Student: The target is a MoaD/ThiS family protein from Brevundimonas, with this sequence: MTQAATIKIVFFGRPADRFGGERMIDGPQGGLRMSDLRRRIAITADGGDILLDPAIRGAVDGVECDDDAWVSPGQEAAFFSIFSGG

The starting antibody Fv, numbered sequentially along its heavy (H:) and light (L:) chains, is: VH: EVQLVESGGGLVQPGGSLRLSCAASGFTVSSYVIHWVRQAPGKGLEWVAATYAPRGEITYADSVKGRFTISADTSKNTAYLQMNSLRAEDTAVYYCARQADGSLGSFDYWGQGTLVTVSS VL: DIQMTQSPSSLSASVGDRVTITCRASQSVHFVLAWYQQKPGKAPKLLIYSALRLHSGVPSRFSGSRSGTDFTLTISSLQPEDFATYYCQQAFSGTTFGQGTKVEIK

This is the structural model for those sequences.
């Protein structure tokens, strides 16, 4: 039985301006790396290529992390620019 | 040891100008978003302005746009707030603060504040 | 503009009491919310970041919670040094602070 698992992704700053404030993404039940999540969005979303900019940071459950961090279904991932003017 | 020290506050007449300084030590100003936050006597906190020097990014509260200018001098490790056309409602203690690394938009270090009084 | 409404504006409590302060956002700020403590004549001090996370060096009696646009700061057992004013702050869209909650020790 393959279980579809959903990861909530929230965007702040420049990413939100480009393609909106949040997205739900299907992912493996065991999770995936933030780098994989970044690439997946970059390929599939209009304007998603902004996530390939190294200035865009990531967080999991409100804690900033690098691209090696794991994200599991049920957690909340975020991609953001550190200057969150709106 | 991370430290921020504000200076330049004082008494000024309405319409006057004042420049506040925020001298940083224990970290490089150009590596962080630097904020100014003010607090009128007996009142709450009000965000004023922010700058992120590496990208030349600057934002102001609507209440100060066109009158205040935030800047940074990386050679002096100091941020500035140039305040022009001052009004009585600008009277406050002005804090500079550093945006925390590893969290969104929270301020982990604050200076002691400098008092600006705008009065006839 | 996102408005942050704190309640109560002030409260009095005894040492050992459980104290809860509420902050409501006028629209979603997700987890981008911080809590600060400010004592008279001093700069604010960060307590909680990202709604739920305890800042380094802050006693474990402080905690945060999130339910939609409602956020709480809880002090599980009030201590004499907890007399202060508490502010919430959102940074999801711009930066705005709540109006503050003054906690007085009986």
């Amino acid at each position: 039985m393959t279980q579809a698992a959903t990861i909530k992704i929230v965007f702040f700053g420049r990413p939100a301006d480009r393609f909106g404030g949040e997205r739900m993404i299907d992912g493996p039940q065991g999770g995936l790396r933030m780098s994989d999540l970044r690439r997946r969005i970059a390929i599939t979303a209009d304007g998603g290529d902004i996530l390939l900019d190294p200035a865009i940071r990531g967080a999991v459950d409100g804690v900033e992390c690098d691209d090696d961090a794991w994200v599991s279904p049920g957690q909340e991932a975020a991609f953001f620019s550190i200057f969150s003017g709106g | 040891e991370v430290q921020l020290v504000e200076s330049g506050g004082g008494l000024v007449q309405p319409g006057g100008s004042l420049r506040l300084s925020c001298a940083a030590s224990g970290f490089t100003v150009s590596s962080y978003v630097i904020h100014w936050v003010r607090q009128a006597p007996g009142k709450g906190l009000e965000w004023v302005a922010a700058t992120y020097a590496p990208r030349g990014e600057i934002t102001y509260a609507d209440s100060v746009k066109g009158r205040f200018t935030i800047s940074a001098d990386t050679s002096k490790n100091t941020a500035y707030l140039q305040m022009n056309s001052l009004r009585a409602e600008d009277t406050a203690v002005y804090y500079c603060a550093r945006q925390a690394d590893g969290s969104l938009g929270s301020f982990d270090y604050w200076g002691q504040g400098t008092l600006v009084t705008v009065s006839s | 503009d996102i408005q942050m409404t704190q309640s109560p504006s002030s409260l009095s409590a005894s040492v050992g009491d459980r104290v809860t302060i509420t902050c409501r956002a006028s629209q979603s700020v997700h987890f981008v919310l911080a809590w600060y403590q400010q004592k008279p004549g001093k700069a604010p001090k960060l307590l909680i970041y990202s709604a739920l996370r305890l800042h380094s060096g802050v006693p474990s009696r402080f905690s945060g919670s999130r339910s939609g646009t409602d956020f709480t700061l809880t002090i599980s057992s009030l201590q004499p040094e907890d007399f202060a004013t508490y502010y919430c702050q959102q940074a999801f869209s711009g930066t705005t602070f709540g109006q503050g909650t003054k906690v007085e020790i009986k």

Tutor: Every structure and change in binding here is a prediction, not a measurement.

Student: H:Y52 rests against the target's I82 and F83, and H:S103 grazes its E64. How would binding shift with H:Y52K and H:S103I?

Tutor: It would probably weaken sharply, so neither is kept. No reliable bound structure emerges. Trading a ring for a charge beside two hydrophobic residues may be costly, but H:S103I could also contribute.

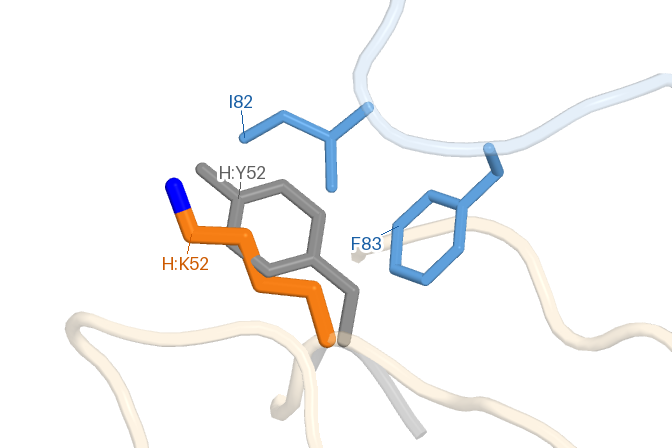
H:Y52K is shown with the old side chain gray, the new one orange, and target I82 and F83 blue. Each close-up shows one of several predicted models, with close polar atoms joined by dashes; a bond that most other predictions lack is treated as absent in the text.

Student: L:A51 has no steady contact with the target. Could you tell me whether L:A51T improves affinity?

Tutor: No, predicted affinity drops, and alanine stays. The binder's placement becomes uncertain, and the contacts don't explain why.

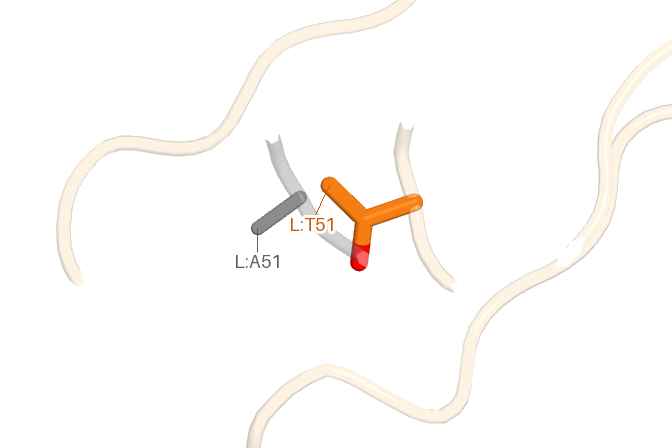
L:A51T is shown with no target residue near enough to draw.

Student: H:I58 only brushes the target's F83. Does the H:I58T variant gain or lose affinity?

Tutor: It is predicted to lose affinity and is dropped. There is no dependable complex to inspect, but isoleucine may help support the loop beside that phenylalanine.

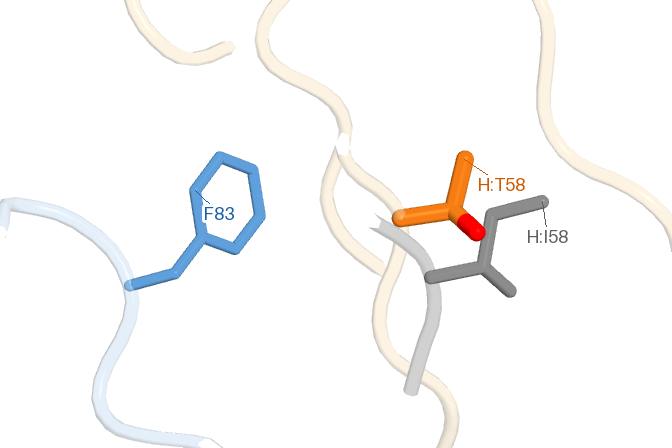
H:I58T is shown beside target F83.

Student: L:R53 hydrogen-bonds to the backbone of the target's D61 and lies against its V63. If the working design acquires L:R53N together with H:I58T, which way does binding move?

Tutor: Downward, most likely, so both are discarded. The new contacts are uncertain. Since H:I58T is unfavorable alone, this says little about asparagine.

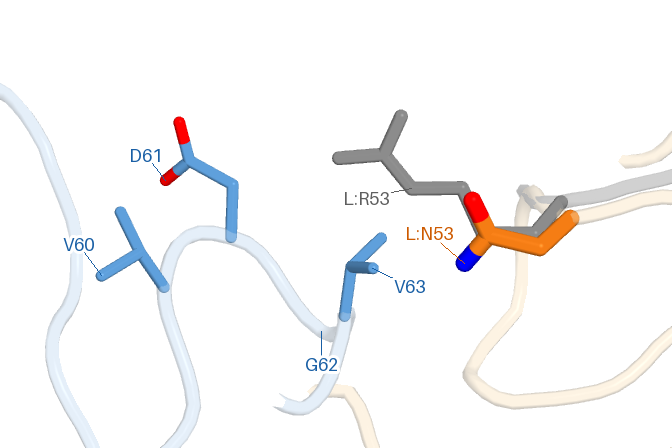
L:R53N is shown with target V60, D61, G62 and V63.

Student: H:A50 sits against the target's F83. Does binding survive H:A50L intact?

Tutor: No, it is expected to weaken greatly, so alanine stays. No clear binding arrangement emerges. Leucine probably fills space that the target's ring needs.

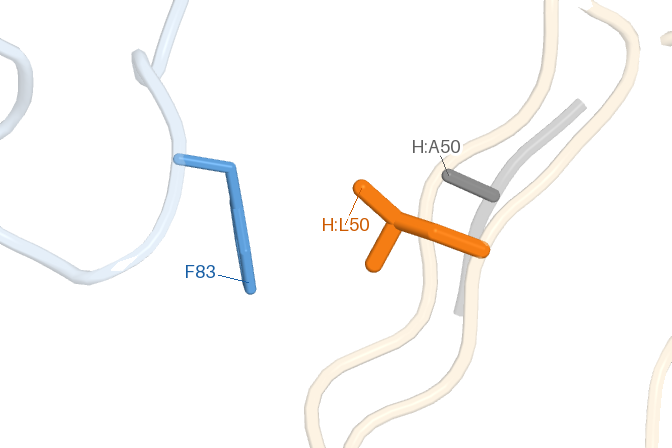
H:A50L is shown next to target F83.

Student: H:V33 touches the target's I82 and F83, while L:F31 meets its F12, G62 and E76. How would binding shift with H:V33A and L:F31K?

Tutor: It would likely weaken a great deal, leaving the starting sequence as the working design. The binder cannot be placed reliably. Both substitutions remove hydrophobic surface, a plausible cause, though their effects can't be separated.

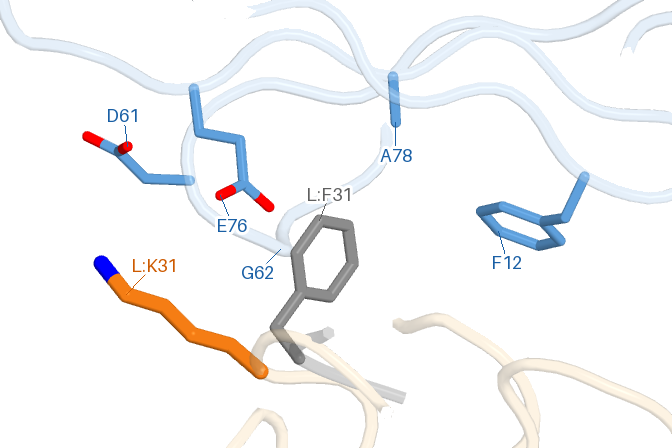
L:F31K is shown among target F12, D61, G62, E76 and A78.

Student: L:F92 lies against the target's F12. Does L:F92Y improve affinity?

Tutor: Yes, predicted affinity improves, and L:F92Y enters the working design. Tyrosine keeps that contact and adds a hydrogen bond to the backbone of the target's F11. The gain likely comes from a hydroxyl finding a partner while the ring packing is preserved.

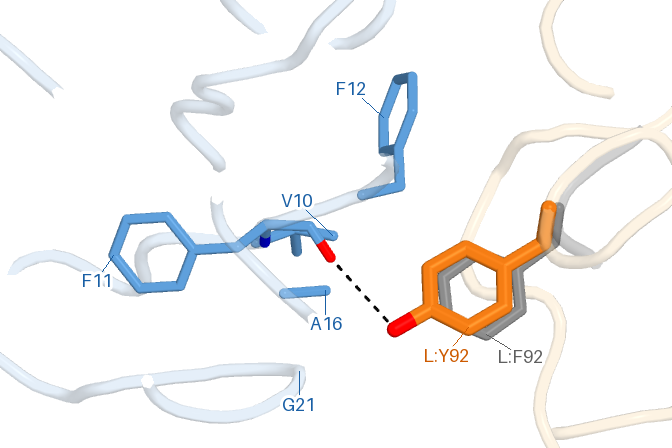
L:F92Y is shown with target V10, F11 and F12.

Student: Back to L:R53, with its hydrogen bond to the target's D61 backbone and its contact with V63. Tell me whether L:R53Y gains or loses affinity.

Tutor: It gains predicted affinity and is carried forward. Tyrosine makes the same contacts, so they don't explain the gain by themselves. Perhaps a rigid ring covers the valine better than a flexible arginine does.

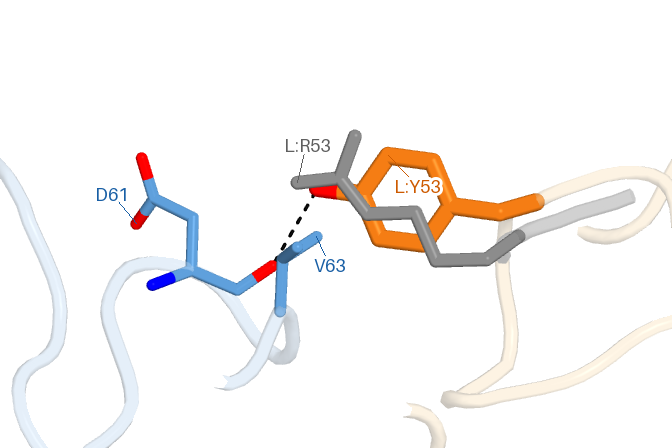
L:R53Y is shown beside target D61 and V63.

Student: H:D101 forms a salt bridge with the target's R57 but sits near its like-charged E64. L:Y49 grazes the target's G62. With H:D101R and L:Y49S, which way would binding move?

Tutor: Downward, most likely, so neither is kept. The salt bridge gives way to two neighboring positive charges, and L:S49 makes no steady contact. Repulsion is a reasonable suspect, although losing the tyrosine may matter too.

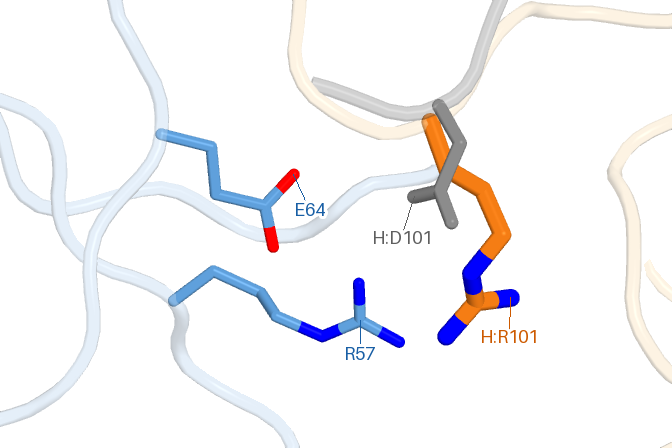
H:D101R is shown with target R57 and E64.

Student: The backbone of H:G102 hydrogen-bonds to the target's E64. Does binding survive H:G102E intact?

Tutor: No, modelled binding weakens, and glycine stays. Glutamate finds no lasting contact, and H:D101 loses both its salt bridge to the target's R57 and its proximity to E64. Adding a side chain may reshape this loop.

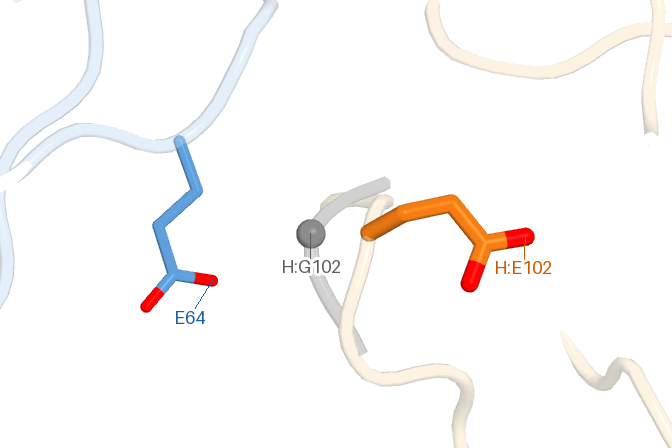
H:G102E is shown near target E64.

Student: H:Y52 contacts the target's I82 and F83, while L:Y92 touches its F12 and bonds to its F11 backbone. How would binding shift with H:Y52D and L:Y92L?

Tutor: It would probably fall steeply, so both tyrosines stay. No trustworthy complex emerges. Removing rings from two hydrophobic patches could explain this, but neither substitution is isolated.

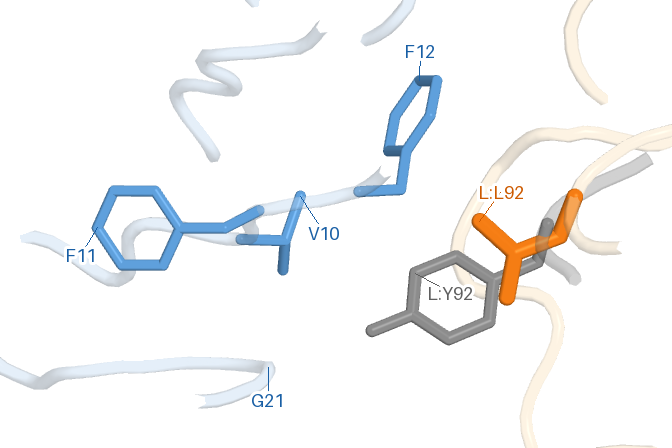
L:Y92L is shown with target V10, F11, F12 and G21.

Student: L:L52 has no steady target contact, and L:G94 skims the target's S84 and G86. Do L:L52K and L:G94K improve affinity?

Tutor: Yes, computed affinity improves, and both join the working design. L:K52 still lacks a steady contact, and L:K94 only brushes the target's S84, G85 and G86. Elsewhere, H:H35 and H:W47 now meet the target's G86, and H:R55 settles against its R14. The target's tail may be better seated, though neither lysine can be credited alone.

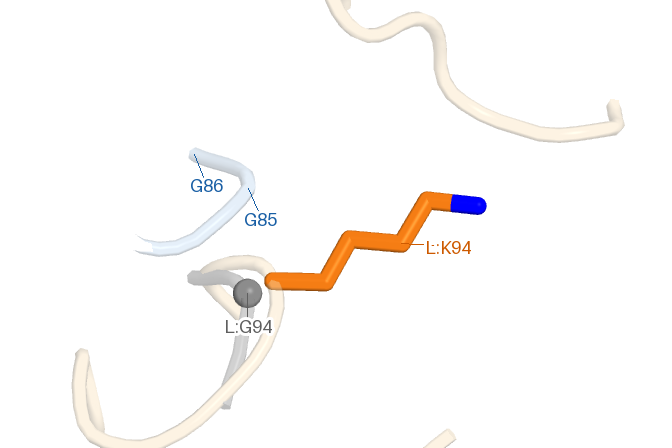
L:G94K is shown beside target G85 and G86.

Student: H:E57 touches the target's F83, and L:F31 now nestles among its V10, F12, G62, E76 and A78. Does the variant with H:E57Y and L:F31Y gain or lose affinity?

Tutor: It is predicted to lose a great deal and is set aside. Its bound arrangement is uncertain. A hydroxyl may fit poorly in the snug site at L:31, or a ring at H:57 may crowd the target's F83.

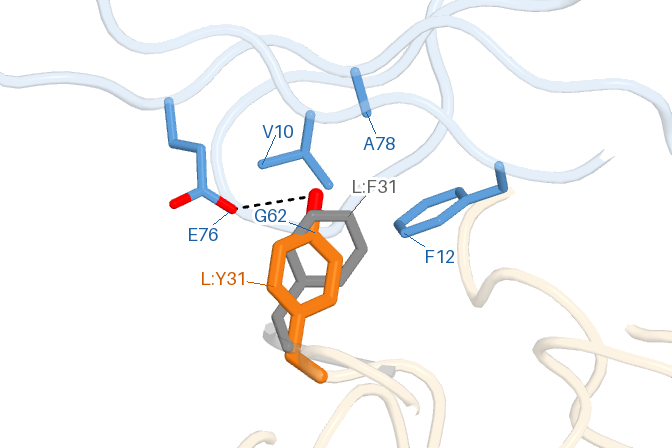
L:F31Y is shown among target V10, F12, G62, E76 and A78.

Student: H:L104 fits against the target's F12, A59, G62 and F80. If the working design acquires H:L104Y, where does binding go?

Tutor: Far downward, most likely, so leucine stays. Tyrosine touches the same residues, but the target's G86 loses its contacts with H:H35 and H:W47 and its backbone hydrogen bond with L:T95. The larger side chain may shift the partners enough to unseat the tail.

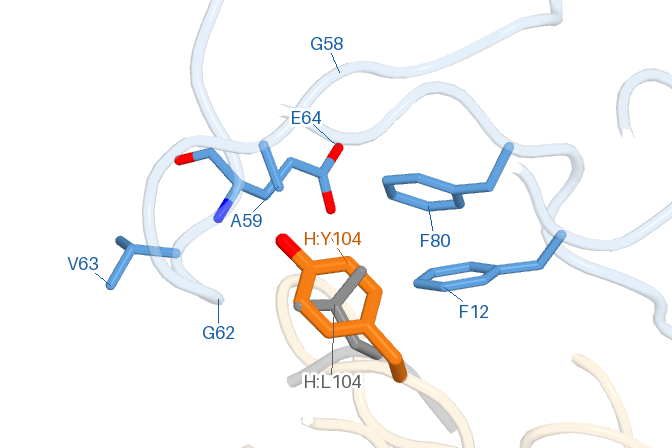
H:L104Y is shown with target F12, A59, G62 and F80.

Student: Does binding survive intact if that same leucine, against the target's F12, A59, G62 and F80, undergoes H:L104W?

Tutor: No, it is expected to weaken severely, and leucine is retained. Tryptophan keeps the target's F12 and F80 but trades A59 and G62 for S81 through S84. The same G86 contacts disappear, suggesting that both aromatic replacements are too bulky.

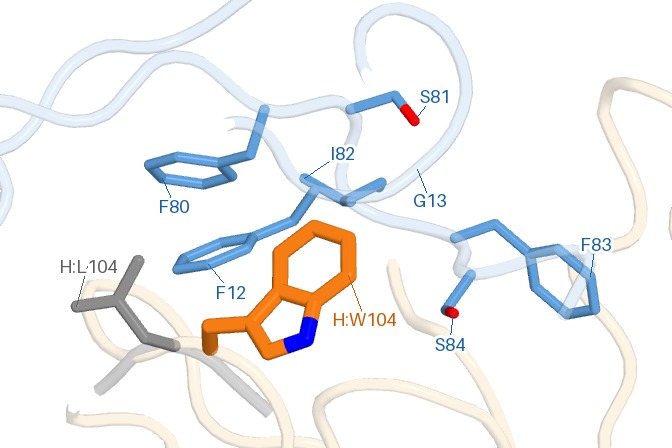
H:L104W is shown with target F12 and F80 through S84.

Student: Returning to H:G102 and its backbone bond to the target's E64, how would binding shift with H:G102H?

Tutor: It would likely weaken, so the variant is dropped. Histidine merely grazes that glutamate, the hydrogen bond is gone, and H:D101 no longer sits near it either. Negative charge alone therefore seems not to be the problem at H:102.

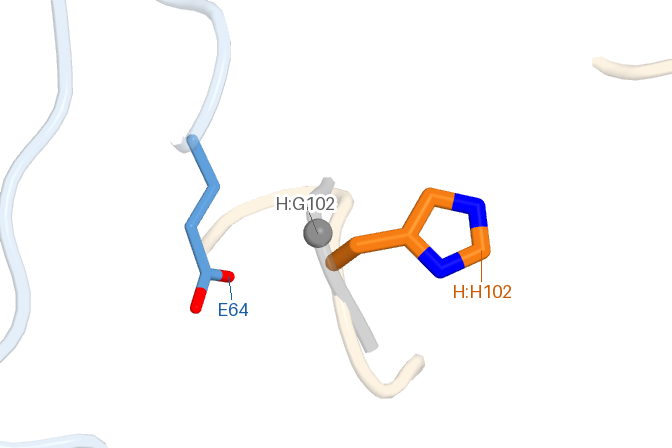
H:G102H is shown beside target E64.

Student: H:R55 lies against the target's R14, though both are positive. Could you tell me whether H:R55W improves affinity?

Tutor: No, predicted affinity drops, and arginine stays. Tryptophan touches the target's A55 instead, while H:H35 and H:W47 lose the target's G86 and H:T59 loses its G85. Those losses may outweigh any relief from repulsion.

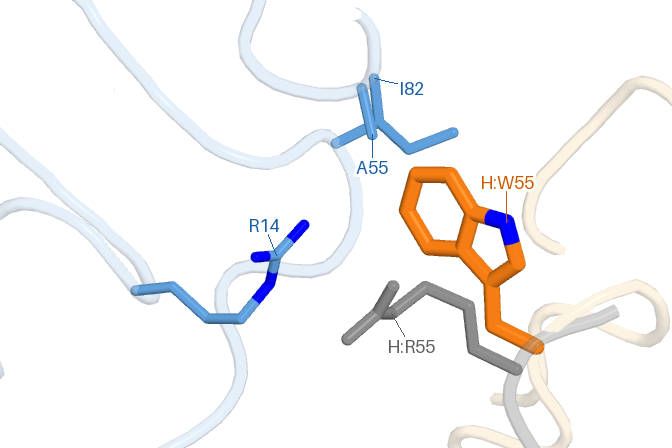
H:R55W is shown with target R14, A55 and I82.

Student: H:G102 still bonds through its backbone to the target's E64. Tell me whether H:G102Y gains or loses affinity.

Tutor: It loses heavily in the prediction and is not kept. Tyrosine only skims that glutamate. H:D101 is no longer near it and swaps its salt bridge with the target's R57 for a hydrogen bond through its own backbone. All three replacements lose glycine's hydrogen bond, suggesting that the loop needs its small size or flexibility.

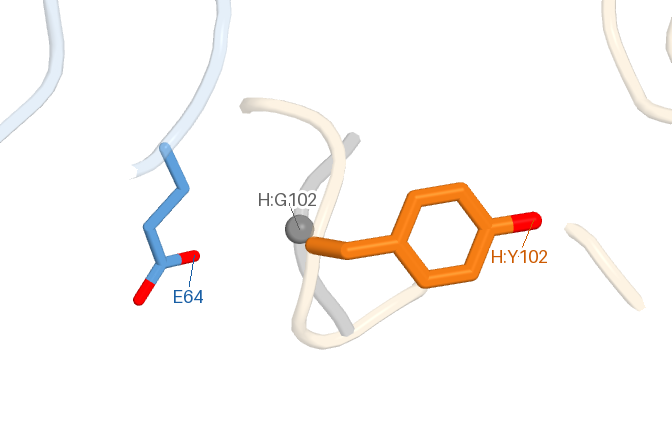
H:G102Y is shown near target E64.

Student: Which design comes out best overall?

Tutor: The one carrying L:L52K, L:R53Y, L:F92Y and L:G94K, which has a confidently modelled interface and is predicted to bind far better than the start. Its sequence is: VH: EVQLVESGGGLVQPGGSLRLSCAASGFTVSSYVIHWVRQAPGKGLEWVAATYAPRGEITYADSVKGRFTISADTSKNTAYLQMNSLRAEDTAVYYCARQADGSLGSFDYWGQGTLVTVSS VL: DIQMTQSPSSLSASVGDRVTITCRASQSVHFVLAWYQQKPGKAPKLLIYSAKYLHSGVPSRFSGSRSGTDFTLTISSLQPEDFATYYCQQAYSKTTFGQGTKVEIK

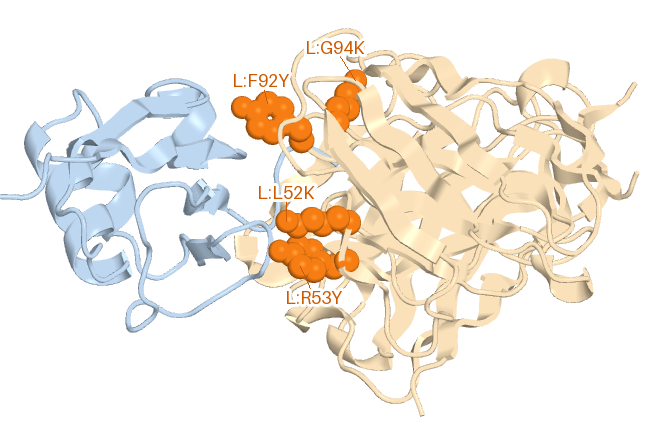
The whole final complex is shown with the target pale blue, the binder pale orange, and side chains that differ from the start as orange spheres.

Student: What does this target want from a binder?

Tutor: The predictions favor closely fitted cover for two hydrophobic patches. Around the target's I82 and F83, that means a small H:A50, with H:V33 and H:Y52 alongside and H:I58 retained. Around its F12 and F80, it means leucine at H:104 and phenylalanine at L:31. The evidence for H:33, H:52 and L:31 comes only from paired substitutions.

They also favor tyrosines at L:53 and L:92, which combine packing with hydrogen bonds to the target's backbone. Glycine at H:102 suits the target's E64, and aspartate at H:101 probably suits its R57. The lysines at L:52 and L:94 are favored as a pair, possibly by helping the target's G86 settle against H:H35, H:W47 and L:T95.

They argue against extra bulk at H:50 or H:104, a side chain at H:102, tryptophan at H:55, threonine at L:51 and, more tentatively, charges replacing the interface's aromatic rings. A substitution can keep its local contacts and still cost predicted affinity, so avoid those that loosen the target's tail.